The target was peroxiredoxin.

Target sequence: MTPARGGLALMVWSCGPGDAERAATPFVVAQAAAALDLEVEMLFTARSVHWLLAAQQGTKLGFGSEQLPVRDYLQACADAGVRILACSQALAARGLGRDALASQCAGLGGTVAFVERTQDPRWRALVF

Starting nanobody (VHH), numbered sequentially along the chain: QVQLVESGGGLVQAGDSLRVSCAGSGFIFDMLALGWFRQAPGKEREFVASIIVVGKTKYADSVRGRFTISRDNAESMMYLQMNSLKPEDTAVYYCAAHLLFAAPRRSPDEYHYWGQGTQVTVSS

This is the structural model for those sequences.
Amino acid sequence: MTPARGGLALMVWSCGPGDAERAATPFVVAQAAAALDLEVEMLFTARSVHWLLAAQQGTKLGFGSEQLPVRDYLQACADAGVRILACSQALAARGLGRDALASQCAGLGGTVAFVERTQDPRWRALVF
Amino acid sequence: QVQLVESGGGLVQAGDSLRVSCAGSGFIFDMLALGWFRQAPGKEREFVASIIVVGKTKYADSVRGRFTISRDNAESMMYLQMNSLKPEDTAVYYCAAHLLFAAPRRSPDEYHYWGQGTQVTVSS
């Protein structure tokens, strides 16, 4: 089903452990897009795939003193219909498979699918 | 840190209207999911209404059609307009805020910040 508004595809690649504020920003954008009833996909790749690991769900991110575990961000986005995808190449490069992913992750994704979003006129793409 | 202060409570008669207000500070108000809860003596705190920045709302069934939640982000204010008040609406009314704002929230356990409450008393 095509949504009444378009879609927003987020590639998240530059934020890793230790940068709580930078890591929170793509989740804030995803929340805003979902609240506006856009279809939202987040593809975590490179070092940012860290935030999707089951072992990392307790790691906090946020702005200043207003921090929450990443599992809360993941759950809020997933509950709002955001499709959260882990880059299969990024996992493989780290010796990890699908079994390492947090339950809020909808599945694996990759560069080809992201590029397809950038070519679809009903979608916009942002890179973090 | 987020701070919330309610005002506008009081004593009214059944059938009257009353508006309670919540003033927020200490965070970007737009980035908060907001809600009203109430607690009658001897009862658990219960959901009344919630609202997010784009204006999506949820209401408890017991107040739907009678109460209206709204927010003024420029003034960092949230309101609850209560019409056709009943003695059963007697309670301390609390405003609450949640740091994750993708959808309105119903459960009090989800909310991160709370005001001190304002008493609303509806007499027969």

All structures and effects on binding described here were estimated computationally, and none was measured.

## Variant 1: A102G

A102G seemed to diminish predicted affinity greatly. In the starting design, Ala102 of the binder's CDR3 loop rested against target Gln31; with glycine there, the nanobody could not be placed with confidence. Removing the methyl group takes away a small packing surface and frees the backbone, either of which may have unsettled the loop.

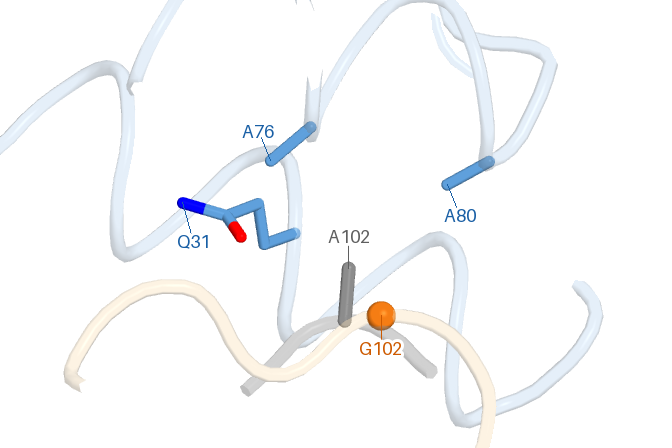
A102G near target Gln31, Ala76 and Ala80, with the old side chain in gray, the new residue in orange and target residues in blue. Only one of the repeated predictions is pictured each time, with dashes for its possible hydrogen bonds; the text follows the consensus of the predictions, so the two can differ.

## Variant 2: V54I

Per the model, binding after V54I moved sharply downward relative to the running best, still the starting design. Val54 in CDR2 had lain against the target's helical Ala35 and Leu36, whereas the variant had no reliable binding geometry. Isoleucine is only one carbon larger, suggesting that this hydrophobic contact had little spare room.

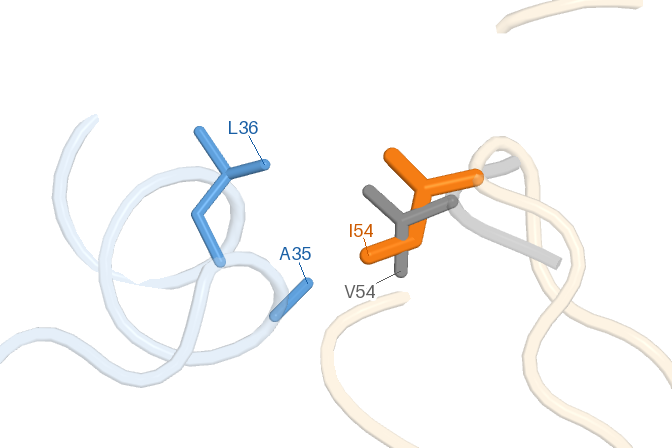
V54I beside target Ala35 and Leu36.

## Variant 3: A102M

A102M was expected to weaken the complex considerably. The small alanine contact with target Gln31 gave way to an uncertain placement of the whole binder. Since glycine had also fared poorly, the position probably suited a residue that restrained the backbone while occupying little space.

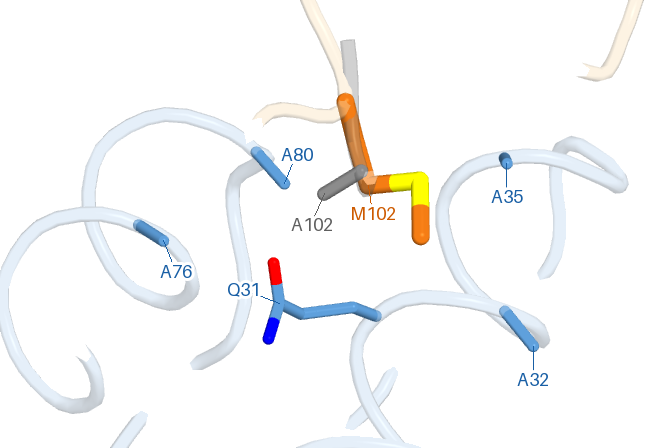
A102M with target Gln31, Ala32, Ala35, Ala76 and Ala80.

## Variant 4: K56F

Incorporating K56F was predicted to reduce affinity substantially. Lys56 in CDR2 had formed a salt bridge with Asp37 in a target loop, and no dependable complex emerged after the change. An uncharged aromatic ring cannot supply that ion pair, which plausibly accounted for the loss.

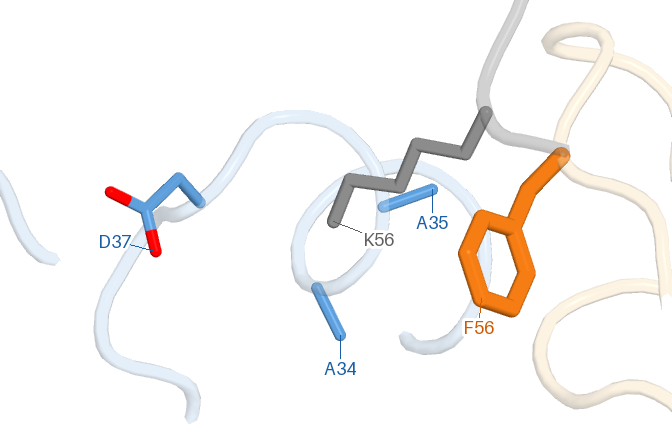
K56F near target Ala34, Ala35 and Asp37.

## Variant 5: K56L

Modelled engagement of the target by the K56L variant waned markedly. Leucine likewise offered no charge to pair with target Asp37, and the binding mode was unresolved. The similar results for aromatic and aliphatic replacements pointed to a need for lysine's amino group.

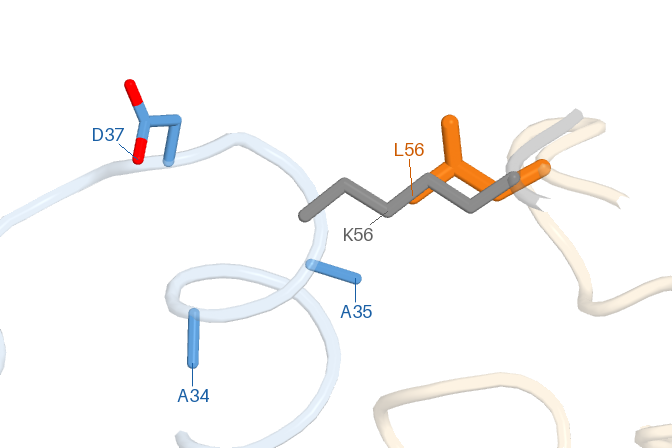
K56L near target Ala34, Ala35 and Asp37.

## Variant 6: L99D

The L99D variant was computed to bind far less strongly than the running best. Leu99 in CDR3 had packed against Glu66 and Leu68, both strand residues of the target; the variant could not be positioned reliably. Aspartate would remove hydrophobic surface and bring a negative charge near Glu66, a likely source of repulsion.

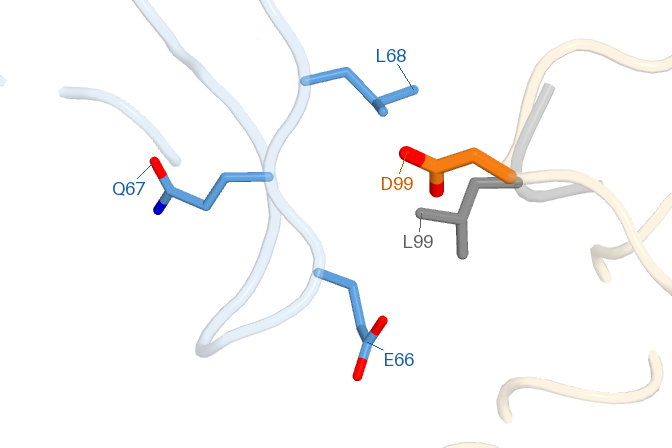
L99D laid onto the earlier design's pose, with target Glu66, Gln67 and Leu68.

## Variant 7: F101W

F101W appeared to diminish modelled affinity severely. Phe101 in CDR3 had covered the target's helical Val28, Gln31 and Ala32 and made a backbone hydrogen bond to Gln31. Tryptophan yielded no convincing arrangement, perhaps because its larger ring could not fit while the backbone stayed within hydrogen-bonding distance.

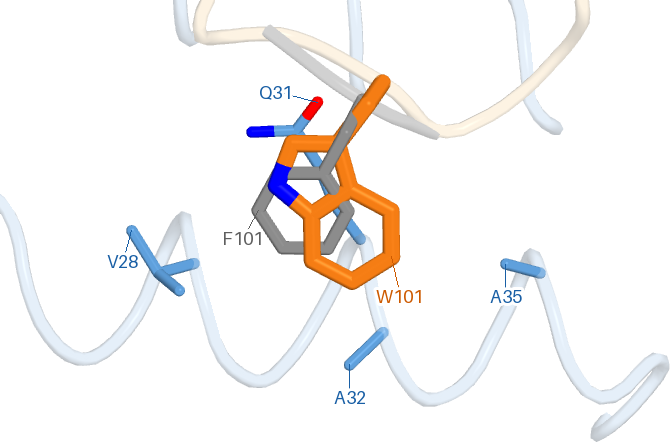
F101W with target Val28, Gln31, Ala32 and Ala35.

## Variant 8: Y113H

According to the model, binding moved upward after Y113H. Tyr113 in CDR3 had hydrogen-bonded to target Glu66; His113 kept a hydrogen bond and also packed against that residue. The compact imidazole may have allowed a closer approach to the glutamate. This variant replaced the starting design as the running best, and Y113H was carried forward.

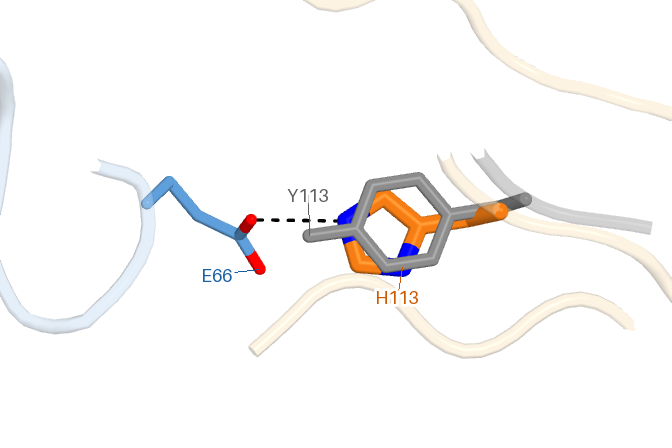
Y113H beside target Glu66.

## Variant 9: F101T

F101T was expected to leave the complex much weaker than that of the new running best. Where phenylalanine had engaged target Val28, Gln31 and Ala32, threonine gave no well-defined interface. Its short, polar side chain probably could not span this patch. Together with F101W, the result suggested a narrow size preference.

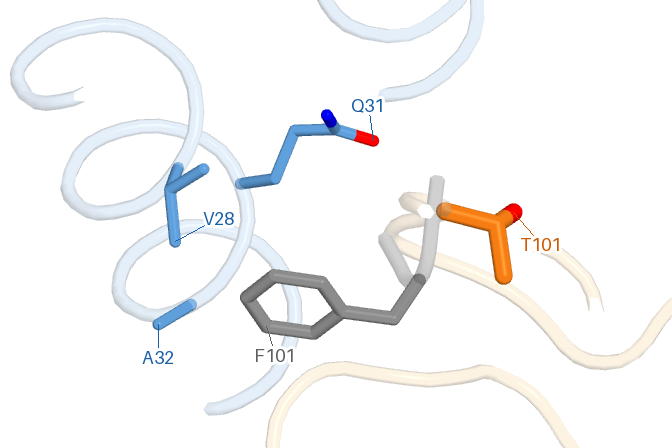
F101T with target Val28, Gln31 and Ala32.

## Variant 10: I52L

Introducing I52L reduced computed affinity steeply. Ile52 in CDR2 had only grazed target Ala35, yet leucine left the binder's orientation in doubt. So slight a contact did not explain the result, although the β-branched isoleucine might have helped to shape CDR2.

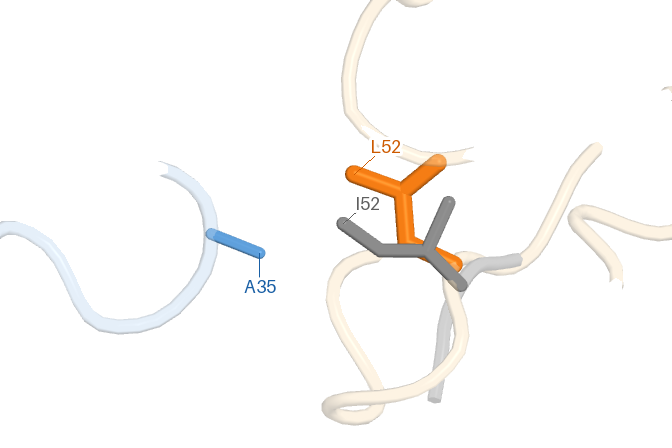
I52L near target Ala35.

## Variant 11: L99R

Predicted engagement of the target fell off sharply with L99R. Leucine had contacted target Glu66 and Leu68, and arginine produced no trustworthy complex despite a charge complementary to the glutamate. With both charges now disfavored, nonpolar packing seemed a better explanation of this position's role than electrostatics alone.

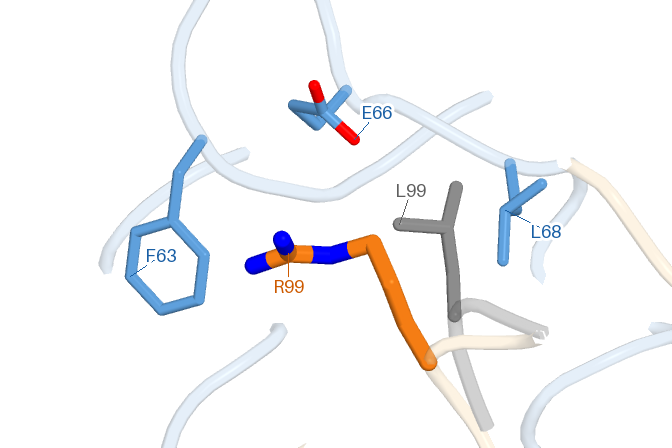
L99R with target Phe63, Glu66 and Leu68.

## Variant 12: L100E

In the prediction, the L100E variant bound much more weakly than the running best. Leu100 in CDR3 had nestled among target Gln31, Leu68, Asp72, Tyr73 and Ala76, whereas the variant found no clear seat. Burying a carboxylate there would presumably be costly, particularly beside the acidic Asp72.

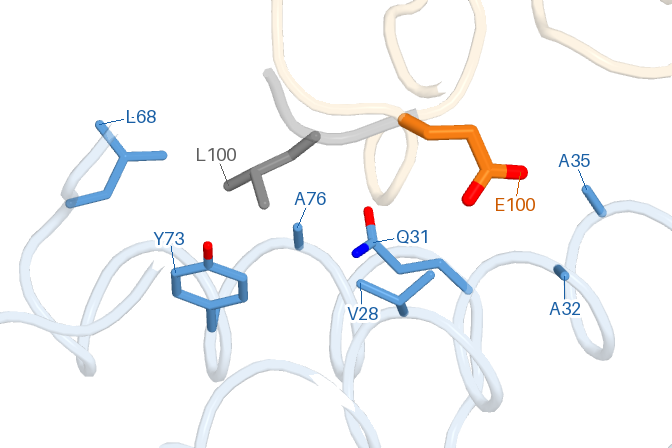
L100E superimposed on the earlier design's pose, with target residues including Gln31, Leu68, Tyr73 and Ala76.

## Variant 13: L100S

L100S seemed to lower predicted affinity drastically. Leucine had bridged the target's strand residue Leu68 and the neighboring helical surface; with serine, the docking was uncertain. Because serine is neutral, the simplest reading of both changes at this position was a loss of hydrophobic bulk.

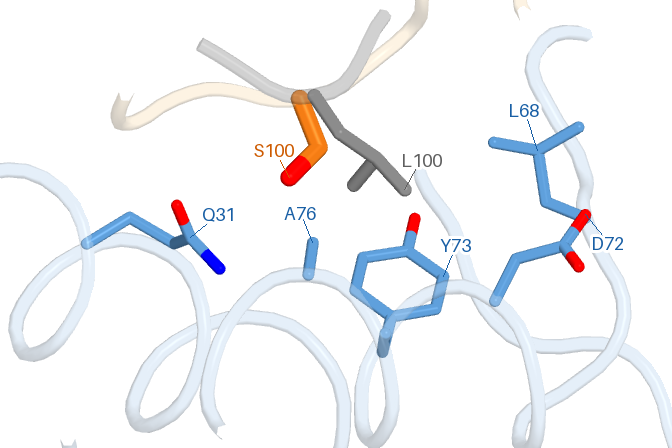
L100S with target Gln31, Leu68, Asp72, Tyr73 and Ala76.

## Variant 14: M31I

Modelled binding after M31I dropped far below that of the running best. Met31 in CDR1 had reached target Val28 and Phe63, but Ile31 made no consistent contact with the target. A backbone hydrogen bond between binder Ala102 and target Gln31 also disappeared. The shorter, branched isoleucine likely lacked methionine's reach and flexibility.

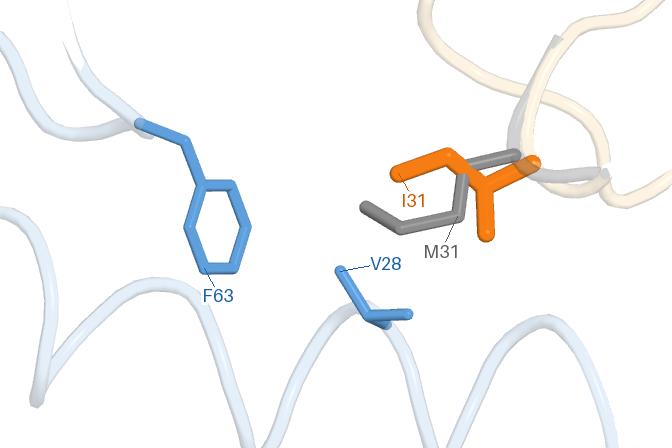
M31I near target Val28 and Phe63.

## Variant 15: F27L

F27L was expected to weaken the complex greatly. In the running best, Phe27 of CDR1 lay against target Phe63 and Glu66, whereas Leu27 held no stable contact. Binder Met31 also lost its packing with target Val28 and Phe63, and framework Val2 lost its backbone hydrogen bond to Glu66. A new contact between binder Arg105 and target Ala76 evidently did not compensate. The aromatic ring may have braced this whole edge of the interface.

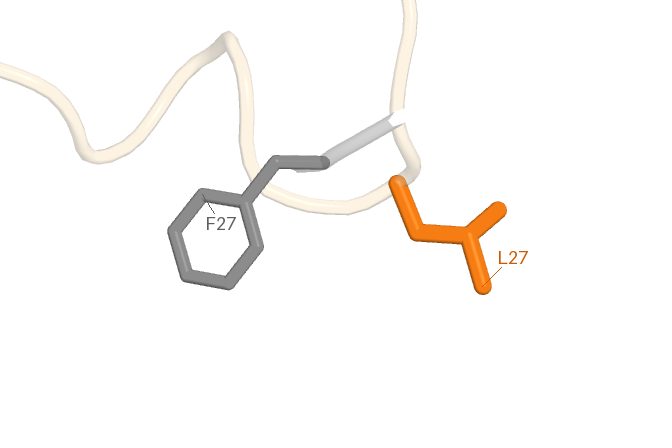
F27L with the old binder laid onto the new pose and no target residue close enough to be drawn.

## Variant 16: F27Y

Incorporating F27Y was predicted to boost affinity. Phe27 had touched target Phe63 and Glu66, while Tyr27 retained only the packing with Glu66, so the contacts did not explain the gain. Tyrosine preserved the ring that leucine lacked, and its hydroxyl might have suited the polar surroundings. F27Y was carried forward with Y113H as the running best.

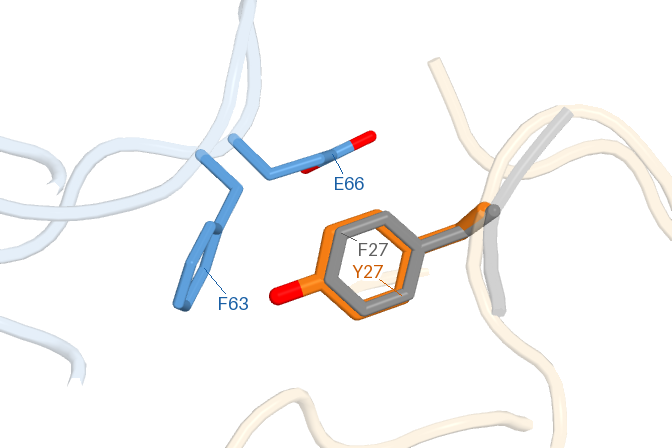
F27Y beside target Phe63 and Glu66.

## Variant 17: F101Y

Computed engagement of the target by the F101Y variant declined steeply. Phenylalanine had fitted against target Val28, Gln31 and Ala32, but adding a hydroxyl left no credible bound arrangement. The group may have crowded the helix or been buried without a hydrogen-bonding partner, consistent with the close fit inferred from tryptophan and threonine.

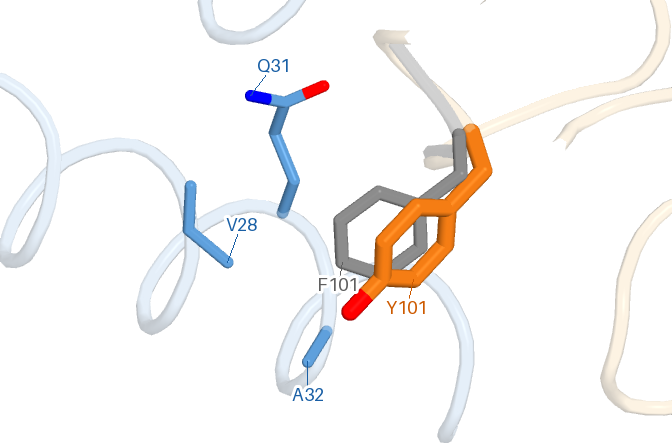
F101Y with target Val28, Gln31 and Ala32.

## Final design and target preferences

The overall best design was F27Y+Y113H. It was predicted to bind far better than the starting nanobody, and its interface was modelled with confidence.

Final sequence: QVQLVESGGGLVQAGDSLRVSCAGSGYIFDMLALGWFRQAPGKEREFVASIIVVGKTKYADSVRGRFTISRDNAESMMYLQMNSLKPEDTAVYYCAAHLLFAAPRRSPDEYHHWGQGTQVTVSS

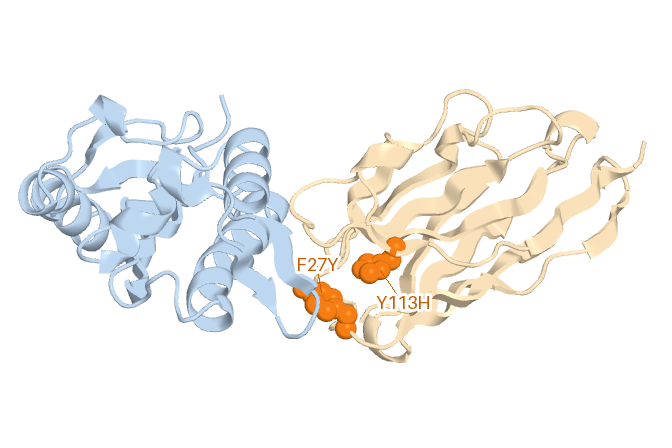
The whole final complex, with the target in pale blue, the binder in pale orange and the F27Y+Y113H side chains as orange spheres.

The predictions favored a closely fitted hydrophobic stretch in CDR3: Leu99 against target Glu66 and Leu68, Leu100 between the target's strand and helical surfaces, Phe101 over target Val28, Gln31 and Ala32, and a small Ala102 beside Gln31. Around this core, they favored a long, flexible Met31 reaching target Val28 and Phe63, a compact Val54 against target Ala35 and Leu36, retention of Ile52, and a positive Lys56 paired with target Asp37.

Both predicted gains arose around target Glu66, where the preferred binder residues were aromatics bearing a polar group, tyrosine at 27 and histidine at 113. The predictions argued against charge at binder position 99, polar or acidic residues at 100, hydrophobic replacements for Lys56, and loss of the ring at 27. Even conservative changes in size, branching or polarity were disfavored at 31, 52, 54 and 101, suggesting that the target's nonpolar surfaces called for a precise side-chain shape as well as hydrophobicity.